The target was a bacterial protein of the glycoside hydrolase family.

Target sequence: PITRERARELAINLLEQQYGACVRDSLGDTRVHAAEFAQAVDFAGQYGCGAWRGSSMLARTRAGDYAGACHSYLSWRFMTSTQPLQGFSAYRWDDAGRPTRWRFDCSAPGNKVCRGVWTRQQVRHAACMEAQP

Starting binder sequence: MTNKEKIEKLQYVAEYLKEEIKEMYKDGIMSKKNYKYIMKKLREFRKELDKLTADPAVLEEYFDEIMDLYSEVFFMLIDLRDNYLIEE

Co-folded model of the target and the binder:
């Protein structure tokens, strides 16, 4: 008989192997809870180490504003386009004032465009806040 | 290749990979051979993005395009991990 397995049962944790080092290096001497570290690695898996290094999450963590760092995840909720797709709003213009890029706020209730982007940020935010005193 | 051309090629490859995954999928089931192949391709794609964005100027200039590409590949990886059954 043919057996089936869920892919996650076969998966290797690629995120920690690939992005753990960059998150750890970026923190320098700053100490964080394991949960905060896990969310940073998950974020870097989605957006890359460069985005993490330049993020308000990292900057606020290093400055000791841990709750503010957690809240910063919620700002990463947009999907962008070079086309004026339905539901997208212009956010970038050329020198003549003509729109050149549009974005969709993935937190929009009931949207079918990018709900997963928002849901995942909510999970990151909640796990980050749970680690706070 | 210019950095703009590299970004455009990656955008094309991402669309190609999405179509390839759809073709490999049958009733929520994917062969183990196809799963290994596509996971390797997605990991290679992420490595190309990591290499390209090692230059902070490239990341700054093409920030939105790069974020969309990283996020798109990430969700392809998560979807494959979480939602598919693998069959010998």
């Amino acid at each position: 008989p043919i057996t089936r397995e869920r892919a996650r049962e076969l998966a290797i944790n690629l995120l920690e192997q690939q992005y753990g080092a960059c998150v750890r290096d970026s923190l320098g001497d700053t100490r964080v809870h394991a949960a905060e570290f896990a969310q940073a690695v998950d974020f870097a898996g989605q957006y890359g180490c460069g985005a993490w290094r330049g993020s308000s999450m990292l900057a606020r963590t290093r400055a000791g504003d841990y709750a503010g760092a957690c809240h910063s995840y919620l700002s990463w909720r947009f999907m962008t386009s070079t086309q004026p797709l339905q539901g997208f709003s212009a956010y970038r213009w050329d020198d003549a004032g003509r729109p050149t890029r549009w974005r969709f706020d993935c937190s929009a209730p009931g949207n079918k465009v990018c709900r997963g982007v928002w849901t995942r940020q909510q999970v990151r935010h909640a796990a980050c806040m749970e680690a706070q005193p | 290749m210019t950095n703009k051309e590299k970004i455009e090629k990656l955008q094309y490859v991402a669309e190609y990979l999405k179509e390839e995954i759809k073709e490999m999928y049958k009733d929520g089931i994917m062969s183990k051979k196809n799963y290994k192949y596509i996971m390797k391709k997605l990991r290679e794609f992420r490595k190309e993005l990591d290499k390209l964005t090692a230059d902070p100027a490239v990341l700054e200039e093409y920030f939105d395009e790069i974020m969309d590409l990283y996020s798109e590949v990430f969700f392809m990886l998560i979807d494959l991990r979480d939602n598919y059954l693998i069959e010998e």

All structures and outcomes described here were computed, and none has been tested experimentally.

The first mutant, Y70W, was predicted to bind far more weakly than the starting design, which remained the baseline. Y70, in the binder's third helix, had packed against target Y47 and G48, and with tryptophan no reliable binding mode emerged. The larger indole may not have fitted so close to the target backbone.

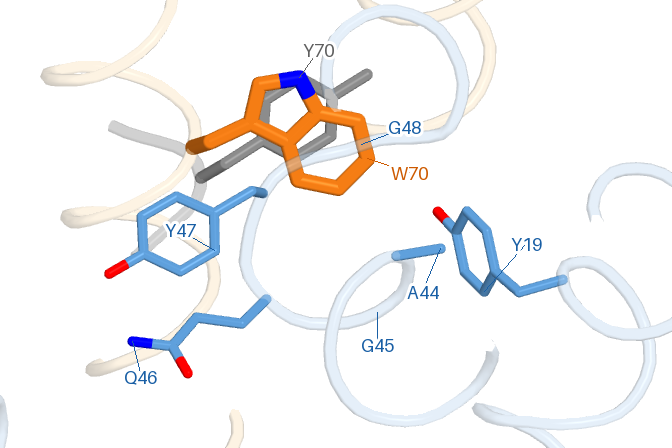
Y70W near target Y47 and G48, with the old side chain in gray, the new one in orange and target residues in blue. Dashes in these pictures mark polar contacts in a single prediction; the text goes by what most predictions agree on, which may be fewer bonds.

The double mutant F74Y/I86N came out ahead in the prediction and became the baseline. In the third helix, Y74 kept the packing of phenylalanine against target G45, Q46 and R120, exchanged L15 for E16, and added hydrogen bonds to D42, R120 and R124. Its hydroxyl plausibly suited this charged patch. In the binder's tail, N86 hydrogen-bonded to target R8, replacing contacts with E5, A7 and L10. The binder also shifted, and neither mutation could be credited alone.

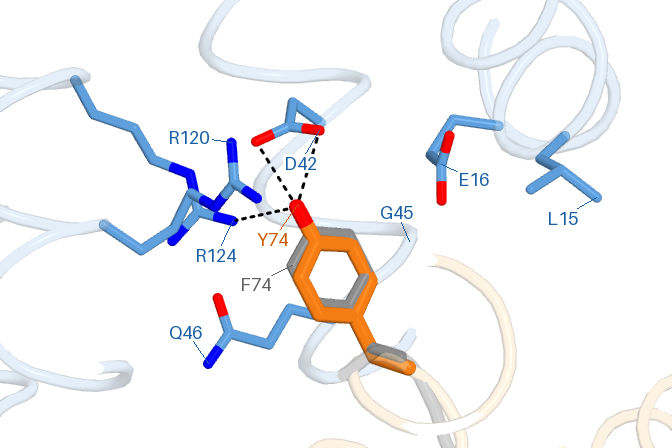
F74Y among target D42, G45, Q46, R120 and R124.

S71N was predicted to be neutral and was not retained. Like serine, the asparagine in the third helix hydrogen-bonded to target Q46, and it also reached Y47. However, a backbone hydrogen bond to Q46 disappeared, as did the bonds from binder Y74 to target D42 and R124, so gains and losses may have cancelled.

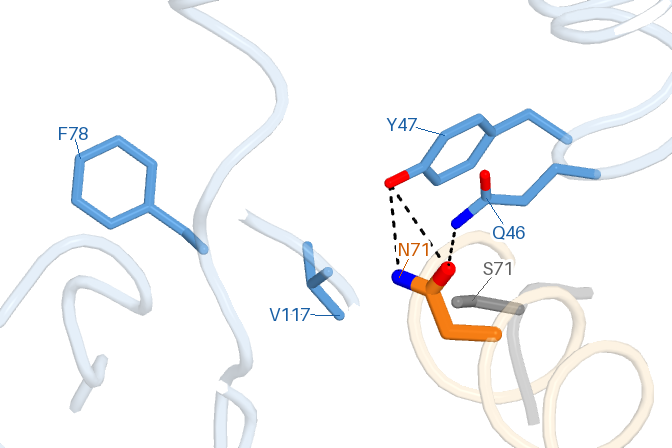
S71N beside target Q46 and Y47.

Predicted affinity was much lower for D64N/Y74L, which could not be placed on the target with confidence. Binder D64, in the third helix, had formed a salt bridge with target R92 and a hydrogen bond with Y91. Asparagine removed its charge, while leucine removed the ring and hydroxyl at position 74; either change could have been responsible.

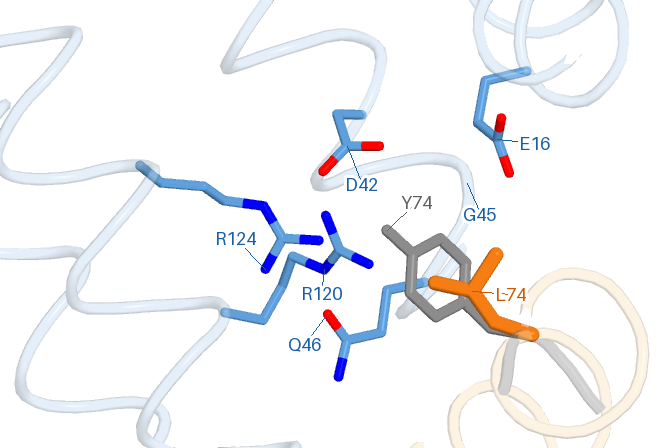
Y74L overlaid on the baseline pose, near target D42, Q46, R120 and R124.

F75H/L85V fell far behind in the prediction. Binder F75, in the third helix, had rested on target G116 and V117, whereas histidine only grazed Q46 and V117. In the tail, V85 packed against target R4 and A7, where leucine had made little contact, and the binder moved. A more polar ring may have suited the nonpolar patch poorly, although the pair did not isolate this effect.

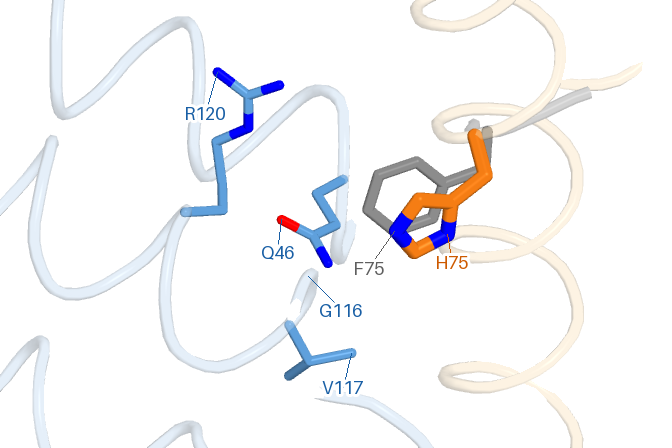
F75H near target Q46, G116 and V117.

S31N/D68Q was predicted to be strongly deleterious. Binder loop position 31 made no lasting target contact with either side chain. D68, in the third helix, had hydrogen-bonded to target T80, including its backbone, and formed a salt bridge with R101, while glutamine merely brushed M79 and T80. Loss of this short, charged anchor was the likelier cause.

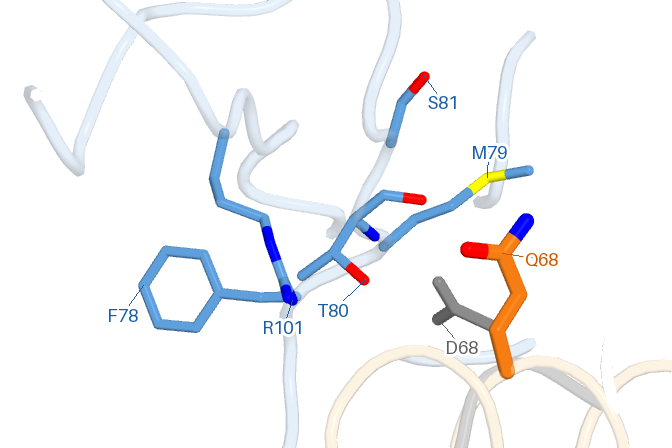
D68Q near target M79, T80 and R101.

The mutant D64F/Y74N was predicted to weaken binding severely and gave no dependable complex. Phenylalanine could not pair with target R92 as aspartate had. Asparagine, although polar, was probably too short to reproduce the reach of tyrosine toward target D42, R120 and R124.

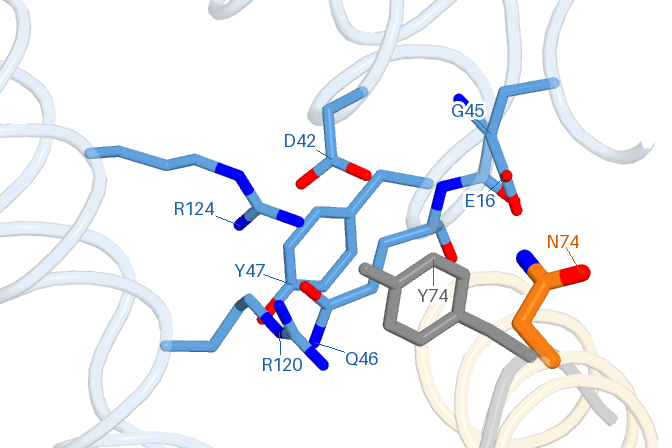
Y74N overlaid on the baseline pose, near target D42, R120 and R124.

With M67L/D68Q, predicted affinity was again far lower, and the binder's placement was uncertain. M67, in the third helix, had packed against target Y47, A51 and W76, where branched leucine might fit less readily. Because D68Q had already appeared in a much poorer mutant, little could be concluded about leucine itself.

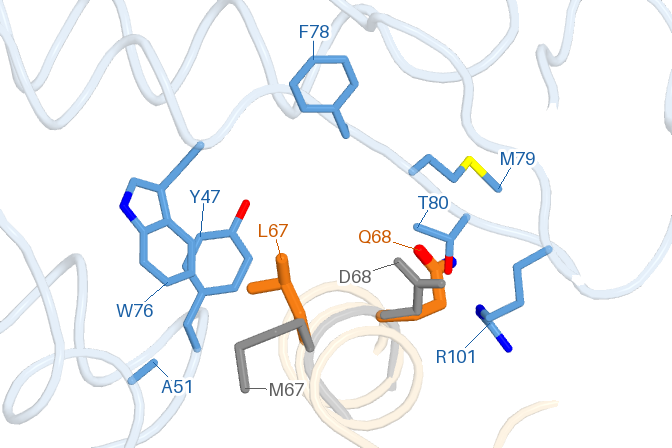
M67L/D68Q overlaid on the baseline pose, near target Y47, A51, W76, T80 and R101.

Y70I was predicted to bind much more weakly, with no well-defined pose. Isoleucine was hydrophobic but offered no flat face for target Y47 and G48. Together with Y70W, this suggested that the site required a particular size and shape, which tyrosine supplied.

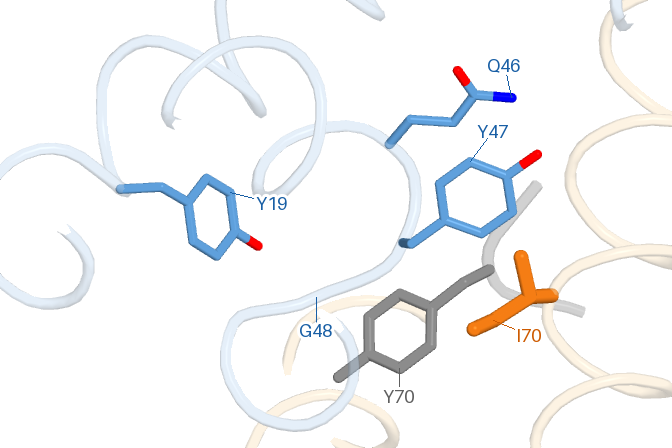
Y70I beside target Y47 and G48.

D64Q on its own came out far behind in the prediction and yielded no credible complex. Glutamine could still form hydrogen bonds, but it was longer and lacked the charge to pair with target R92. The apparent need for aspartate here could also account for both earlier double mutants involving position 64.

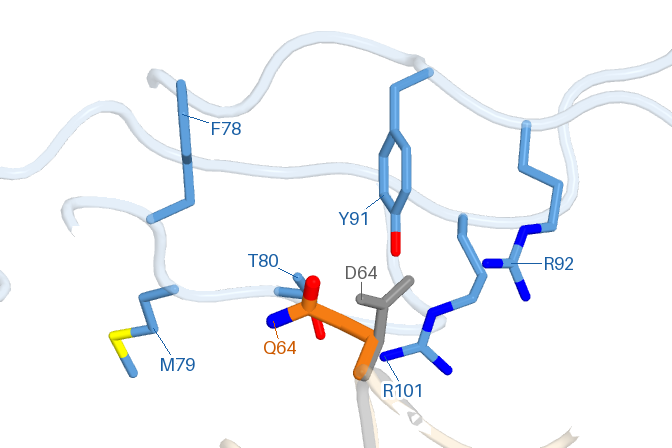
D64Q overlaid on the baseline pose, near target T80, Y91, R92 and R101.

A large loss of affinity was predicted for D50Q/F75W, whose position on the target was unresolved. Binder D50, in the second helix, had hydrogen-bonded to and packed against target Y19. Glutamine may have disturbed that geometry, or tryptophan may have crowded target G116 and V117.

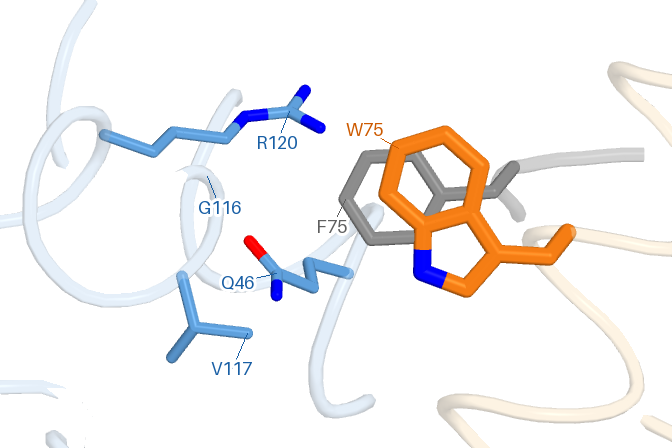
F75W near target G116, V117 and R120.

Y74H/L85Q was predicted to be highly deleterious and produced no trustworthy pose. Histidine kept a ring but probably could not reach all the partners of the tyrosine hydroxyl. Binder L85 had only skimmed target A7, R8 and A11, making position 74 the more likely, though unproven, source of the loss.

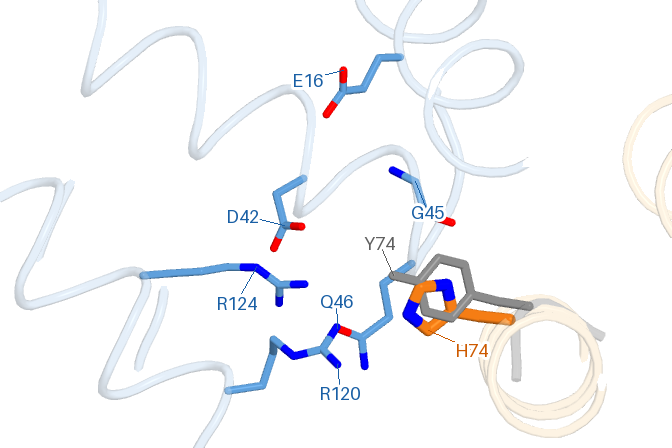
Y74H near target D42, Q46, R120 and R124.

The single mutation F75Q was predicted to weaken binding greatly. Glutamine gained a hydrogen bond to target R120 but gave up the packing on G116 and V117, and the binder shifted. The new polar contact apparently did not compensate for the buried nonpolar surface, consistent with the histidine mutant.

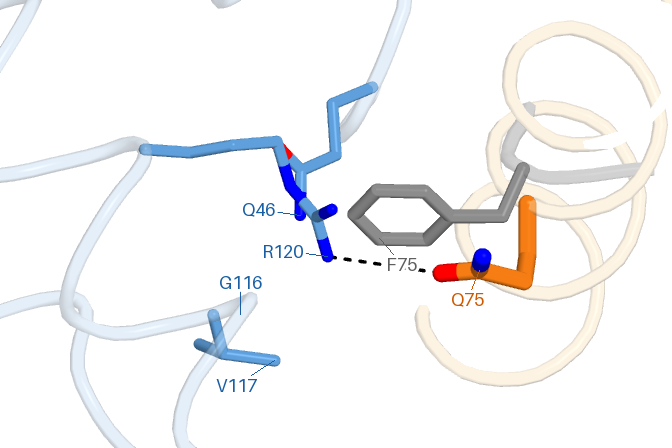
Q75, from the F75Q mutation, near target G116, V117 and R120.

For S71E, predicted affinity was far lower and no convincing binding mode was found. Serine had lain close enough to target Q46 for a hydrogen bond between backbones. Since asparagine had been tolerated, the greater length or the charge of glutamate was the probable obstacle.

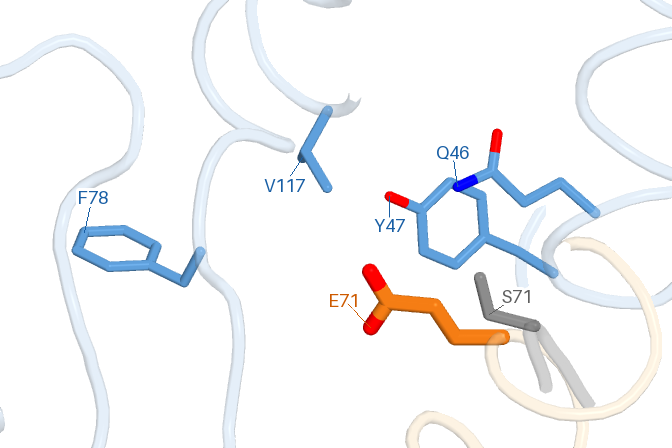
S71E beside target Q46 and Y47.

I7V/R46Y was predicted to bind more tightly, and both mutations entered the baseline. Binder position 7, in the first helix, had no persistent target contact before or after. In the second helix, R46 had hydrogen-bonded to target Y19 and the L15 backbone. Tyrosine instead packed against L14, L15, Q18, Y19 and G45 and hydrogen-bonded to the G45 backbone. The binder shifted, bringing its K32 and Y35 onto target I2, while its F63 left target W76. The ring's broader packing probably drove the gain, although R46Y was not examined alone.

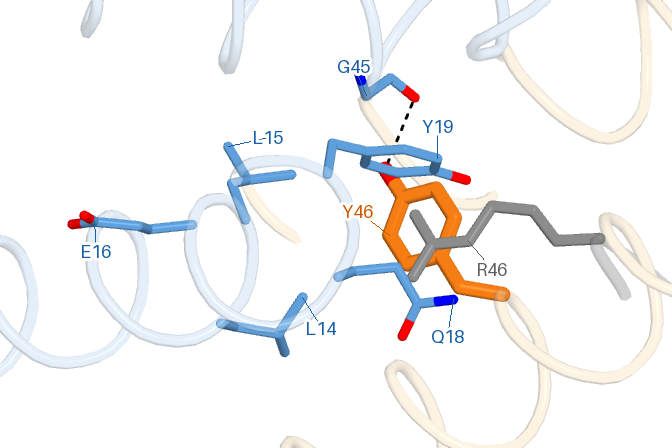
R46Y among target L14, L15, Q18, Y19 and G45.

F63W was predicted to be beneficial and was carried forward. In the preceding baseline, this third-helix phenylalanine had lain against target R101, whereas tryptophan packed on A51 and W76. Binder L59 regained contact with target G50, and binder D64 recovered its bonds to target Y91 and R92. The larger ring seemed to fill a hydrophobic site and reseat its neighbours.

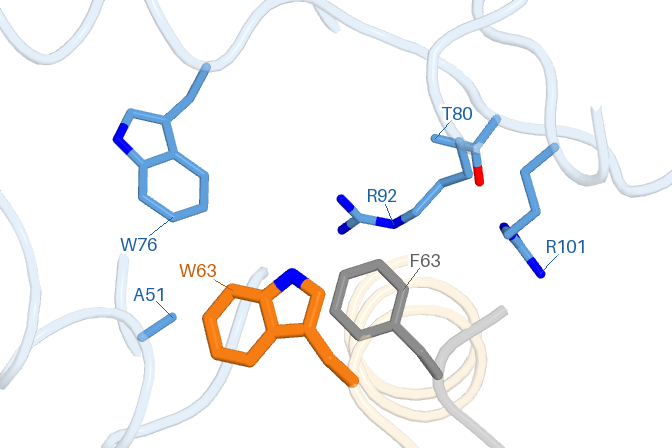
F63W near target A51, W76 and R101.

D82Y came out behind in the prediction and was discarded. The aspartate, late in the third helix, had made no stable target contact, and tyrosine packed against target T3, R4 and A7. Meanwhile, binder K32 and Y35 lost target I2, and binder M39 lost L10. The added contacts may therefore have displaced more useful ones.

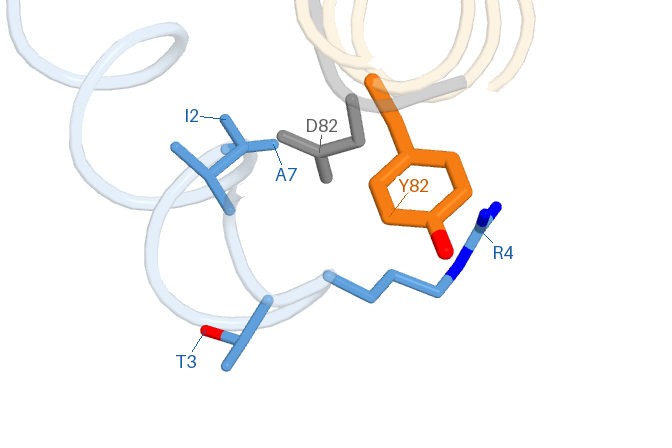
D82Y near target I2, T3, R4 and A7, with the previous binder overlaid on the new pose.

Y46V was predicted to bind far more weakly and left the pose undetermined. Valine could neither span the target surface from L14 to Y19 nor hydrogen-bond to the G45 backbone. As arginine had also supported a complex, reach and hydrogen bonding both appeared to matter here.

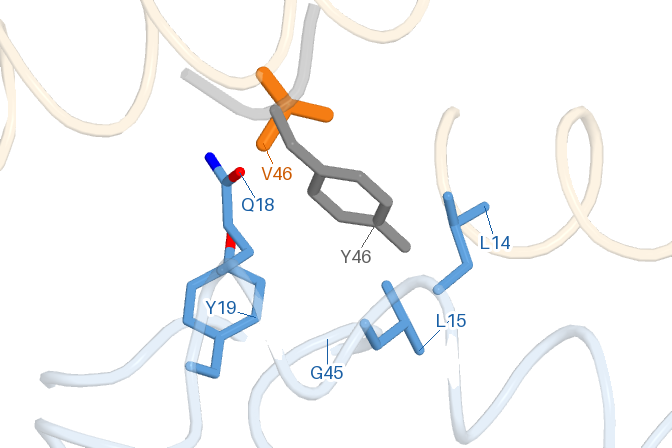
Y46V near target L14, L15, Q18, Y19 and G45.

The best design thus carried I7V/R46Y/F63W/F74Y/I86N. It was predicted to bind far more tightly than the starting design, through a confidently modelled interface.

Final binder sequence: MTNKEKVEKLQYVAEYLKEEIKEMYKDGIMSKKNYKYIMKKLREFYKELDKLTADPAVLEEYWDEIMDLYSEVYFMLIDLRDNYLNEE

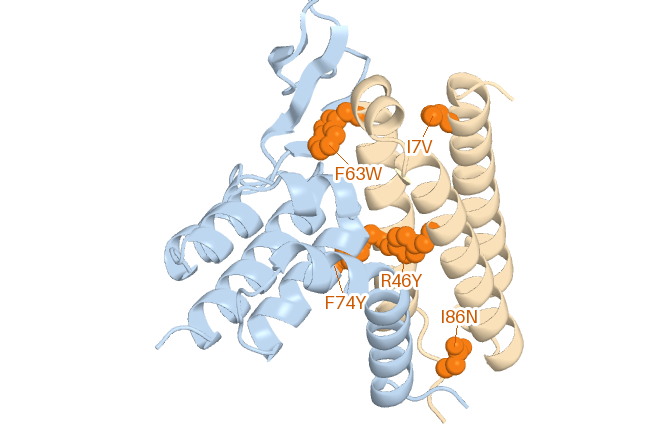
The final complex, with the target in pale blue, the binder in pale orange and side chains differing from the start as orange spheres.

Overall, the predictions favored a binder whose second and third helices presented aromatic side chains of specific sizes. These were Y46 against target L14, L15, Y19 and G45, W63 against A51 and W76, Y70 against Y47 and G48, and F75 against G116 and V117. Y74 joined ring packing with hydrogen bonds to target D42, R120 and R124, although its contribution was never isolated. Aspartates were favored at binder position 64 and probably 68, facing target R92 and R101, as was a compact, uncharged polar residue at 71 beside target Q46.

The predictions argued against neutralizing those aspartates, shortening residue 46, replacing Y70 with tryptophan or isoleucine, introducing glutamate at 71, or making residue 75 polar. They also disfavored tyrosine at 82, where new contacts came with the loss of existing packing.